Mutating a nanobody against a rhodanese domain-containing protein

The target is a rhodanese domain-containing protein from Campylobacterota.

Target sequence: MKKIIFIMMIGVSLMAQFKTISTSDVEQIVKDGKIAIIDIRRADEFKQYGTIKGSHKLTFFDSKGAYDIQKWMAKFTKIVKTKDTPFVLVCAHANRTKAVGRFLNENGYTNVQELDGGINYGWIDKGKKTVK

Starting nanobody, numbered sequentially rather than by an antibody scheme: QVQLQESGGGLVQAGGSLKLSCTASGLSSNTVAMGWFRQIARKKREFVASIWIITDVTNYLDSVKGRFIISRDDAKNTLYLQMNSLKPEDTAVYYCAAKEGLGNLRTGEVKVYWGQGTQVTVSS

Predicted starting complex, target first:
Amino acid sequence: MKKIIFIMMIGVSLMAQFKTISTSDVEQIVKDGKIAIIDIRRADEFKQYGTIKGSHKLTFFDSKGAYDIQKWMAKFTKIVKTKDTPFVLVCAHANRTKAVGRFLNENGYTNVQELDGGINYGWIDKGKKTVK
Amino acid sequence: QVQLQESGGGLVQAGGSLKLSCTASGLSSNTVAMGWFRQIARKKREFVASIWIITDVTNYLDSVKGRFIISRDDAKNTLYLQMNSLKPEDTAVYYCAAKEGLGNLRTGEVKVYWGQGTQVTVSS
């Protein structure tokens, strides 16, 4: 009941783009250094597994799955300055980034991207290096 | 506790205007969107308009675009729906709604709070 009503609340008046991009796409982004990579994992995950070089560490969900959208957005908008600025979201397995990416699309961000499979499947498991 | 209270409904002639208000209390910092829905007799509740709280992005049902304007006054915690060029087919109970959070990651469940509704009747 509630979920059905909110699907209709989104409408079609905004042409938002939410893309899943490949490991090789993110490698090029790292090489170019022009597009922000935002890692939304927890601090313990950064410590244990490292991050993709150049990533902004901006935890969204705590260990209990809780969040504060206004607080997170205040930090996010210092990194992604306009709604048309492209950026890449990263989490462990691309579940958290789907939730946050859809929210950002719905809020008018037009160039939202995520790494296919997240850092674990889409980077580490493919033999790519992380930094600590 | 989240409470939403609609007002401003009533009887109006076709072609007229009404402005609905929804006063909110108890909304958290995770409130992401507010909106208006309506229920026409013997039909399912349908989306009318929404506004995203952080970005002010608005969305409208196609049949009300250009006639209805959603807006907010943050200082008063109040959502508005200015309804212009009203038609008999706009006759319905209008509900205010607020969406909290992104939903539960494990279940997909999304929290929506509803007002009690206000009747709008458009006579020909």

All structures and outcomes here are computed predictions, not measurements.

1. The first trial is W52L/V57K, in CDR2. Binder W52 lies against target E106 and N107 and hydrogen-bonds to the E106 backbone, while binder V57 grazes target E106, N107 and G108. The pair is expected to improve binding and becomes the incumbent, the design on which further mutations are made. L52 only brushes E106 and N107, K57 has no lasting partner, and some packing disappears elsewhere, so the contacts do not explain the gain.

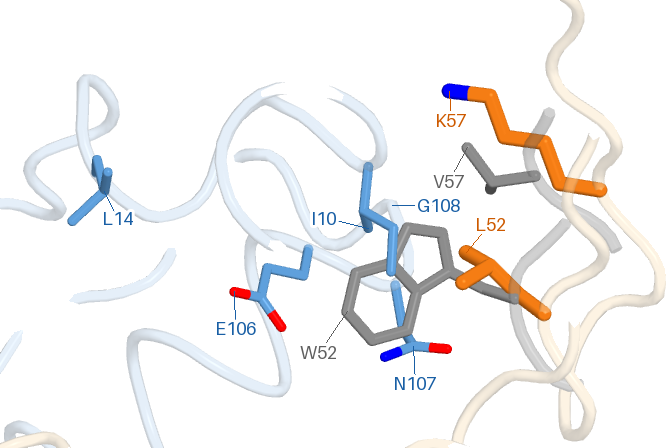
W52L/V57K near target I10, E106 and N107, with old side chains gray, new ones orange and target residues blue. The close-ups each come from a single predicted structure, whose polar contacts are dashed; the description keeps to bonds found in a majority of the models.

2. E109S removes a CDR3 charge that makes no stable contact with the target. In this variant the modelled interaction is weakened, and the incumbent stays. S109 has no partner either, and the binder even gains packing on target M73 and F61, leaving the loss unexplained.

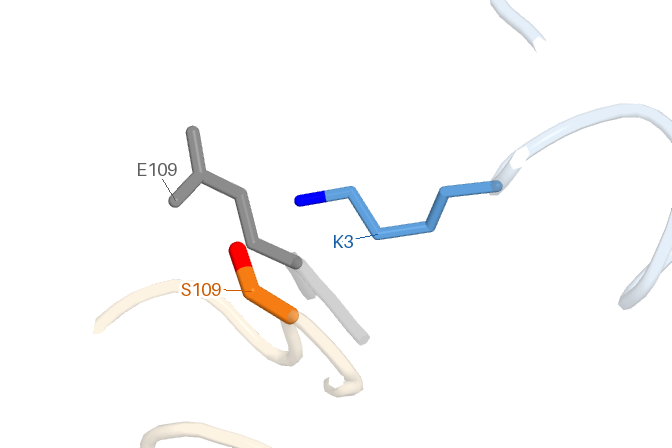
E109S, shown with target K3.

3. S50K puts a long, charged side chain at a CDR2 position with no regular target contact. On this prediction, it would make binding about the same, and it is not kept. K50 also fails to engage the target, which may be why the exchange matters little.

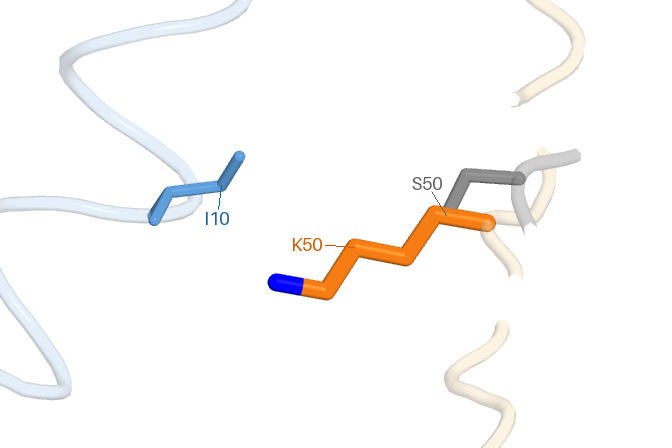
S50K, shown with target I10.

4. A33W enlarges a CDR1 residue that just reaches target I10. The variant is predicted to bind more weakly than the incumbent and is dropped. W33 does rest against I10, but its bulk may be hard to accommodate beside this helix. More contact need not mean a better fit.

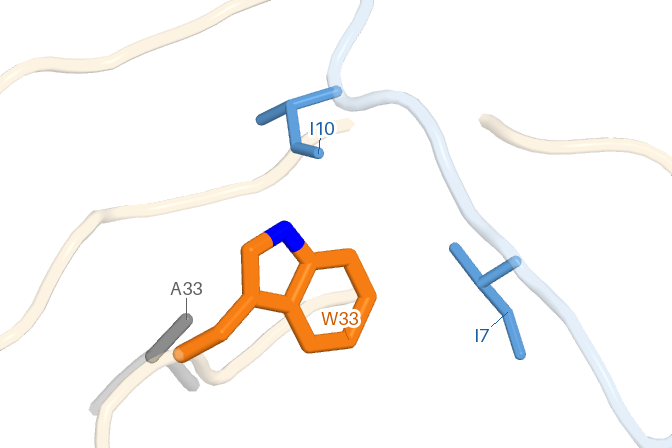
A33W beside target I7 and I10.

5. V32Q/L102I/L105S changes three hydrophobic residues. Binder V32 touches target F103, and binder L105 touches target F61 and R96. Binder L102 sits among target F60, Y67, I69, A99, V100 and F103, with a backbone hydrogen bond to Y67. The prediction places the variant below the incumbent, which stays. The pose shifts: Q32 still meets F103, I102 loses I69 and A99, and S105 moves to target N95. Isoleucine may fit the nonpolar patch less well than leucine, though no mutation is isolated.

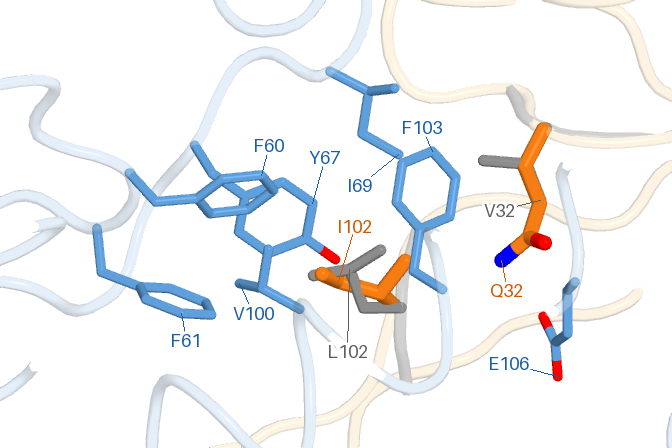
L102I and V32Q among target F60, Y67, I69 and F103.

6. Next comes S29P/N30F/E109R. Binder S29 hydrogen-bonds to target D68 and touches Q70. Binder N30 lies against target Y67 and I69 and hydrogen-bonds to both backbones, while E109 has no partner. The combination is predicted to be a large setback and is discarded. No reliable pose emerges, so new contacts cannot be read. One plausible cause is that proline and phenylalanine side chains cannot supply those hydrogen bonds.

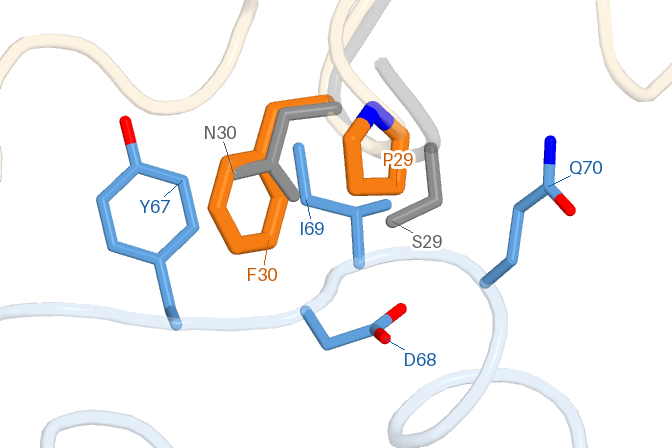
N30F and S29P overlaid on the earlier pose, beside target Y67, D68, I69 and Q70.

7. I54Y changes a CDR2 residue that leans on target F103. It is expected to improve binding and is carried forward. Y54 keeps F103, adds target I69, Q70 and M73, and hydrogen-bonds to the Q70 backbone. Elsewhere, binder S29 gains a backbone bond to Q70, and binder L105 trades target F61 for R102. The larger ring probably helps by bridging nonpolar side chains on the target's helices.

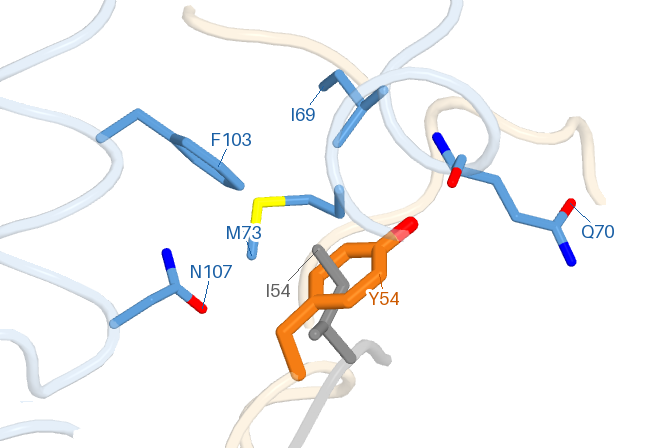
I54Y among target I69, Q70, M73 and F103.

8. In T55S/R106G/E109S, binder T55 starts against target K83 and N107, while binder R106 and E109 have no lasting contacts. The modelled interaction is strengthened, and all three mutations join the incumbent. S55 retains only N107, G106 grazes target A99, and S109 grazes target Y67. Binder Y54 loses its Q70 bond but gains packing on N107 and a backbone bond to K83, so the smaller neighbour may let it settle differently. E109S, unfavorable alone in trial 2, is either outweighed or behaves differently here.

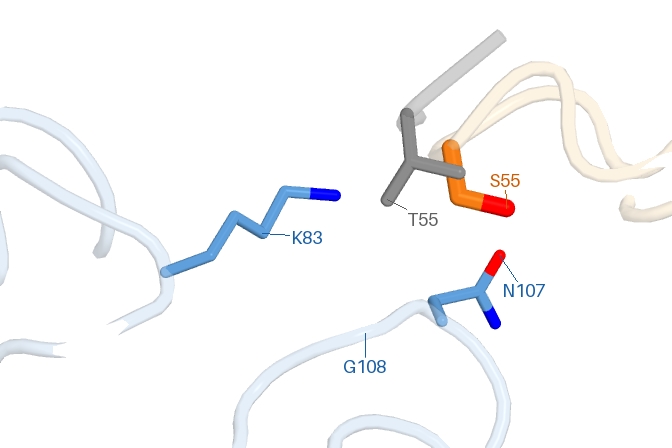
T55S beside target K83, N107 and G108.

9. N30G/Y54I/L102F alters three well-connected positions. Binder N30 bonds to the target backbone at Y67 and I69, Y54 spans target I69, M73, F103 and N107, and L102 nestles among target F60, F61, Y67, I69 and F103. On this prediction, binding would be far weaker, so the incumbent stands. The variant cannot be placed with confidence. Lost hydrogen bonds, reversal of the favorable I54Y and crowding at position 102 could each contribute.

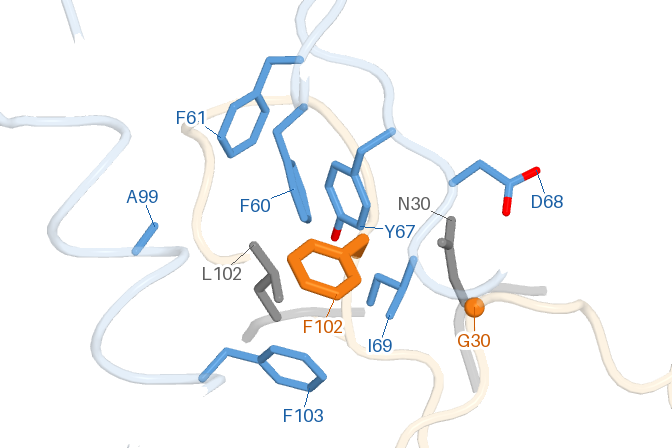
L102F and N30G overlaid on the earlier pose, near target F60, Y67, I69 and F103.

10. N30S/L105T shortens two side chains. Binder N30 holds the target backbone as before, and L105 now covers target A99, R102, F103 and E106. The variant is predicted to bind more weakly than the incumbent and is set aside. S30 keeps the bonds to Y67 and I69, whereas T105 has no stable contact. Lost packing at 105 is the visible suspect, but serine may also be a poorer fit at 30.

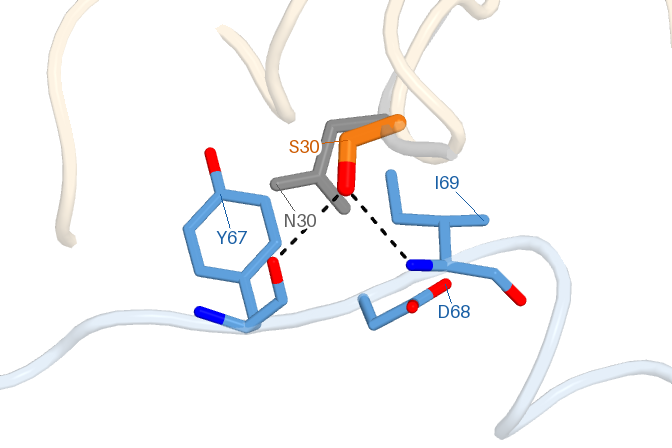
N30S beside target Y67, D68 and I69, with the old binder overlaid on the new pose.

11. N30L/Y54D/G108K replaces the backbone-binding asparagine, the tyrosine lying across target I69, M73 and F103, and a binder glycine that skims target Y67. The computation places it far below the incumbent, and it is rejected. There is no dependable pose to inspect. Leucine's side chain cannot hydrogen-bond, and aspartate would bring charge to a largely nonpolar surface, so both are plausible liabilities.

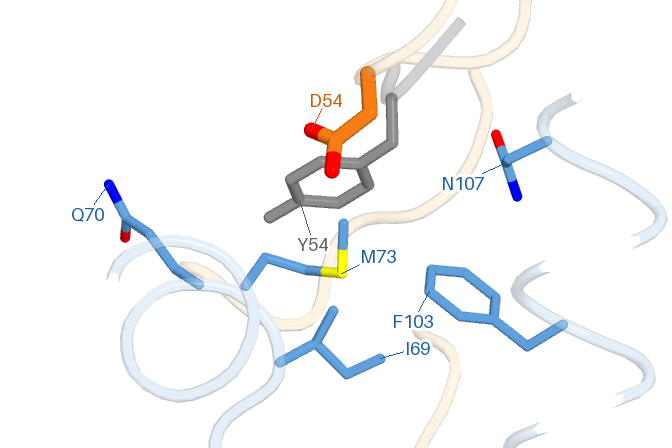
Y54D overlaid on the earlier pose, among target I69, M73, F103 and N107.

12. V32T swaps a methyl for a hydroxyl on a binder residue touching target F103. By the prediction it is likely a wash, and valine stays. T32 keeps that contact, presumably because the two side chains share a shape. Binder L102 gains target A99 but loses its bond to Y67, and binder L105 loses target R102.

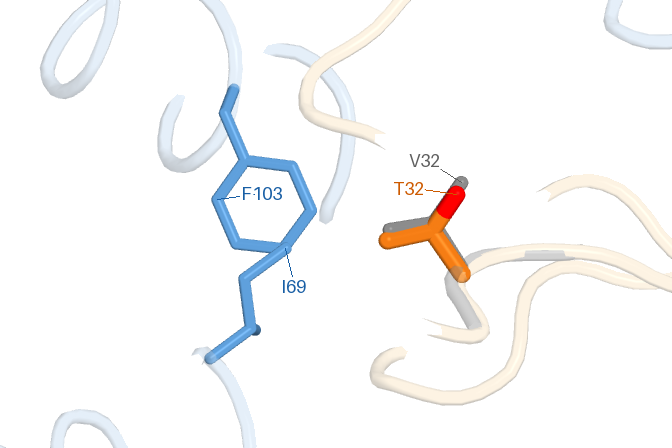
V32T beside target I69 and F103, with the old binder overlaid on the new pose.

13. In N30Q/V32I/L105G, binder N30 starts on target Y67 and I69, V32 on target F103, and L105 along the target helix from A99 to E106. The set is expected to weaken binding greatly and is not kept. Q30 holds Y67 but loses I69, I32 still meets F103, and G105 has no steady partner. Binder S29 also stops packing against target Q70. Glutamine may be too long to make both backbone bonds, compounding the loss at 105.

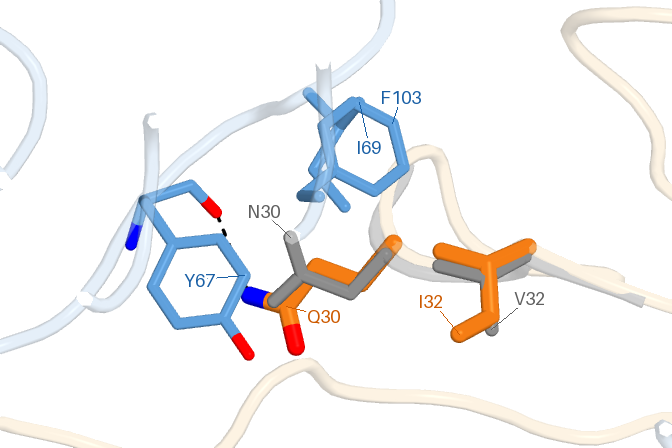
N30Q and V32I near target Y67, I69 and F103, with the old binder overlaid on the new pose.

14. N30M/Y54N/G108M again changes the binder residues that bond to target Y67 and I69, span target I69, M73 and F103, and skim target Y67, respectively. The modelled interaction is greatly weakened, and the incumbent is unchanged. No trustworthy pose is found. As in trial 11, a nonpolar residue at 30 and a small polar one at 54 probably mismatch their sites.

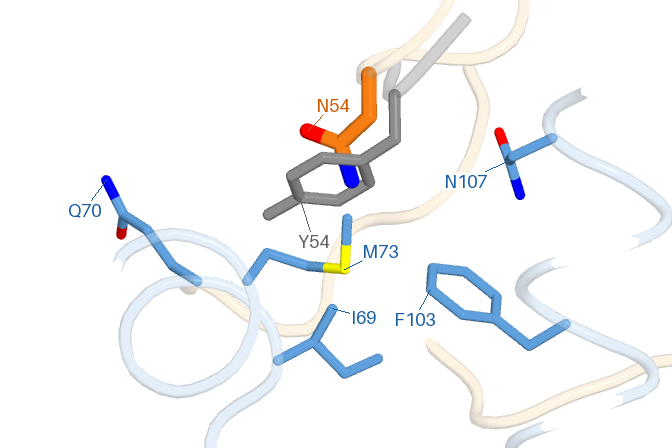
Y54N overlaid on the earlier pose, among target I69, M73, F103 and N107.

15. T31L/G103F/L105A changes two binder residues without stable contacts, together with L105, which rests on target A99, R102, F103 and E106. On this prediction, binding would be stronger, and all three are kept. L31 has no regular partner, the new binder F103 meets target I7, and A105 moves to target F61. New hydrogen bonds link binder S55, T107 and G108 to target N107, K64 and Y67, respectively. Added nonpolar contact and a resettled CDR3 may outweigh the lost leucine packing, but no single mutation can take the credit.

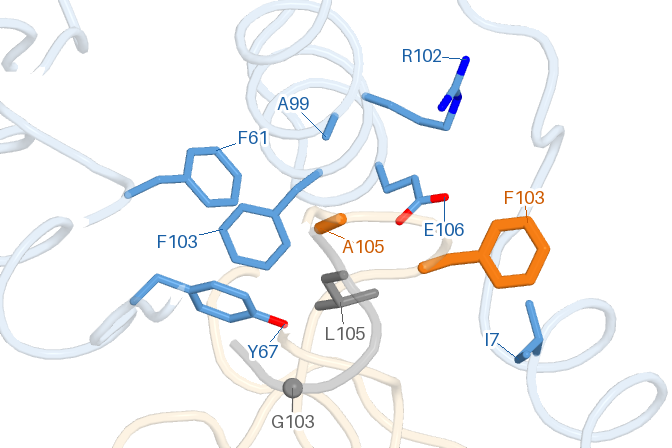
L105A and G103F near target I7, F61, A99 and F103.

The best design comes from trial 15 and is predicted to bind far better than the start. It carries T31L/W52L/I54Y/T55S/V57K/G103F/L105A/R106G/E109S.

Final sequence: QVQLQESGGGLVQAGGSLKLSCTASGLSSNLVAMGWFRQIARKKREFVASILIYSDKTNYLDSVKGRFIISRDDAKNTLYLQMNSLKPEDTAVYYCAAKEGLFNAGTGSVKVYWGQGTQVTVSS

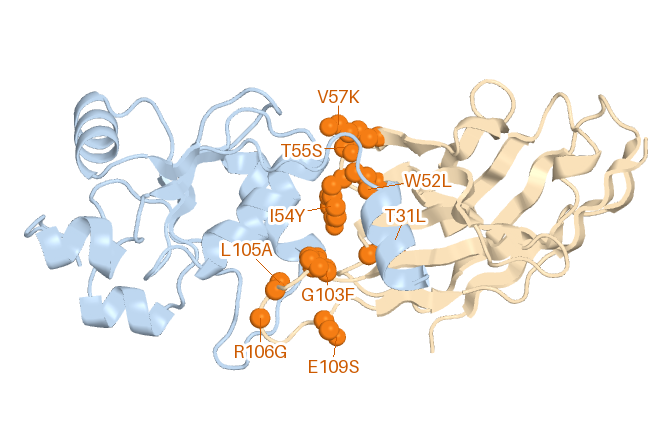
The final complex, with the target pale blue, the binder pale orange and side chains that differ from the start as orange spheres.

The predictions favor a binder that covers the nonpolar surface formed by target F60, Y67, I69, M73 and F103. Tyrosine at binder position 54 has the clearest support, being the only gain from a lone mutation. Leucine at 102 and a valine-shaped residue at 32 complete that cover. Beside it, the favored design uses short polar side chains: S29 for target D68, N30 for the backbone of target Y67 and I69, and S55 for target N107. The target's N-terminal helix meets binder F37, F47, K99, F103 and V112, among others, though these five are not tested individually.

The predictions disfavor tryptophan at binder position 33 and every variant that replaces N30, Y54 or L102, although those replacements always come with other mutations. Position 105 need not be large: alanine appears in the best design, whereas serine, threonine and glycine appear only in combinations predicted to bind less well.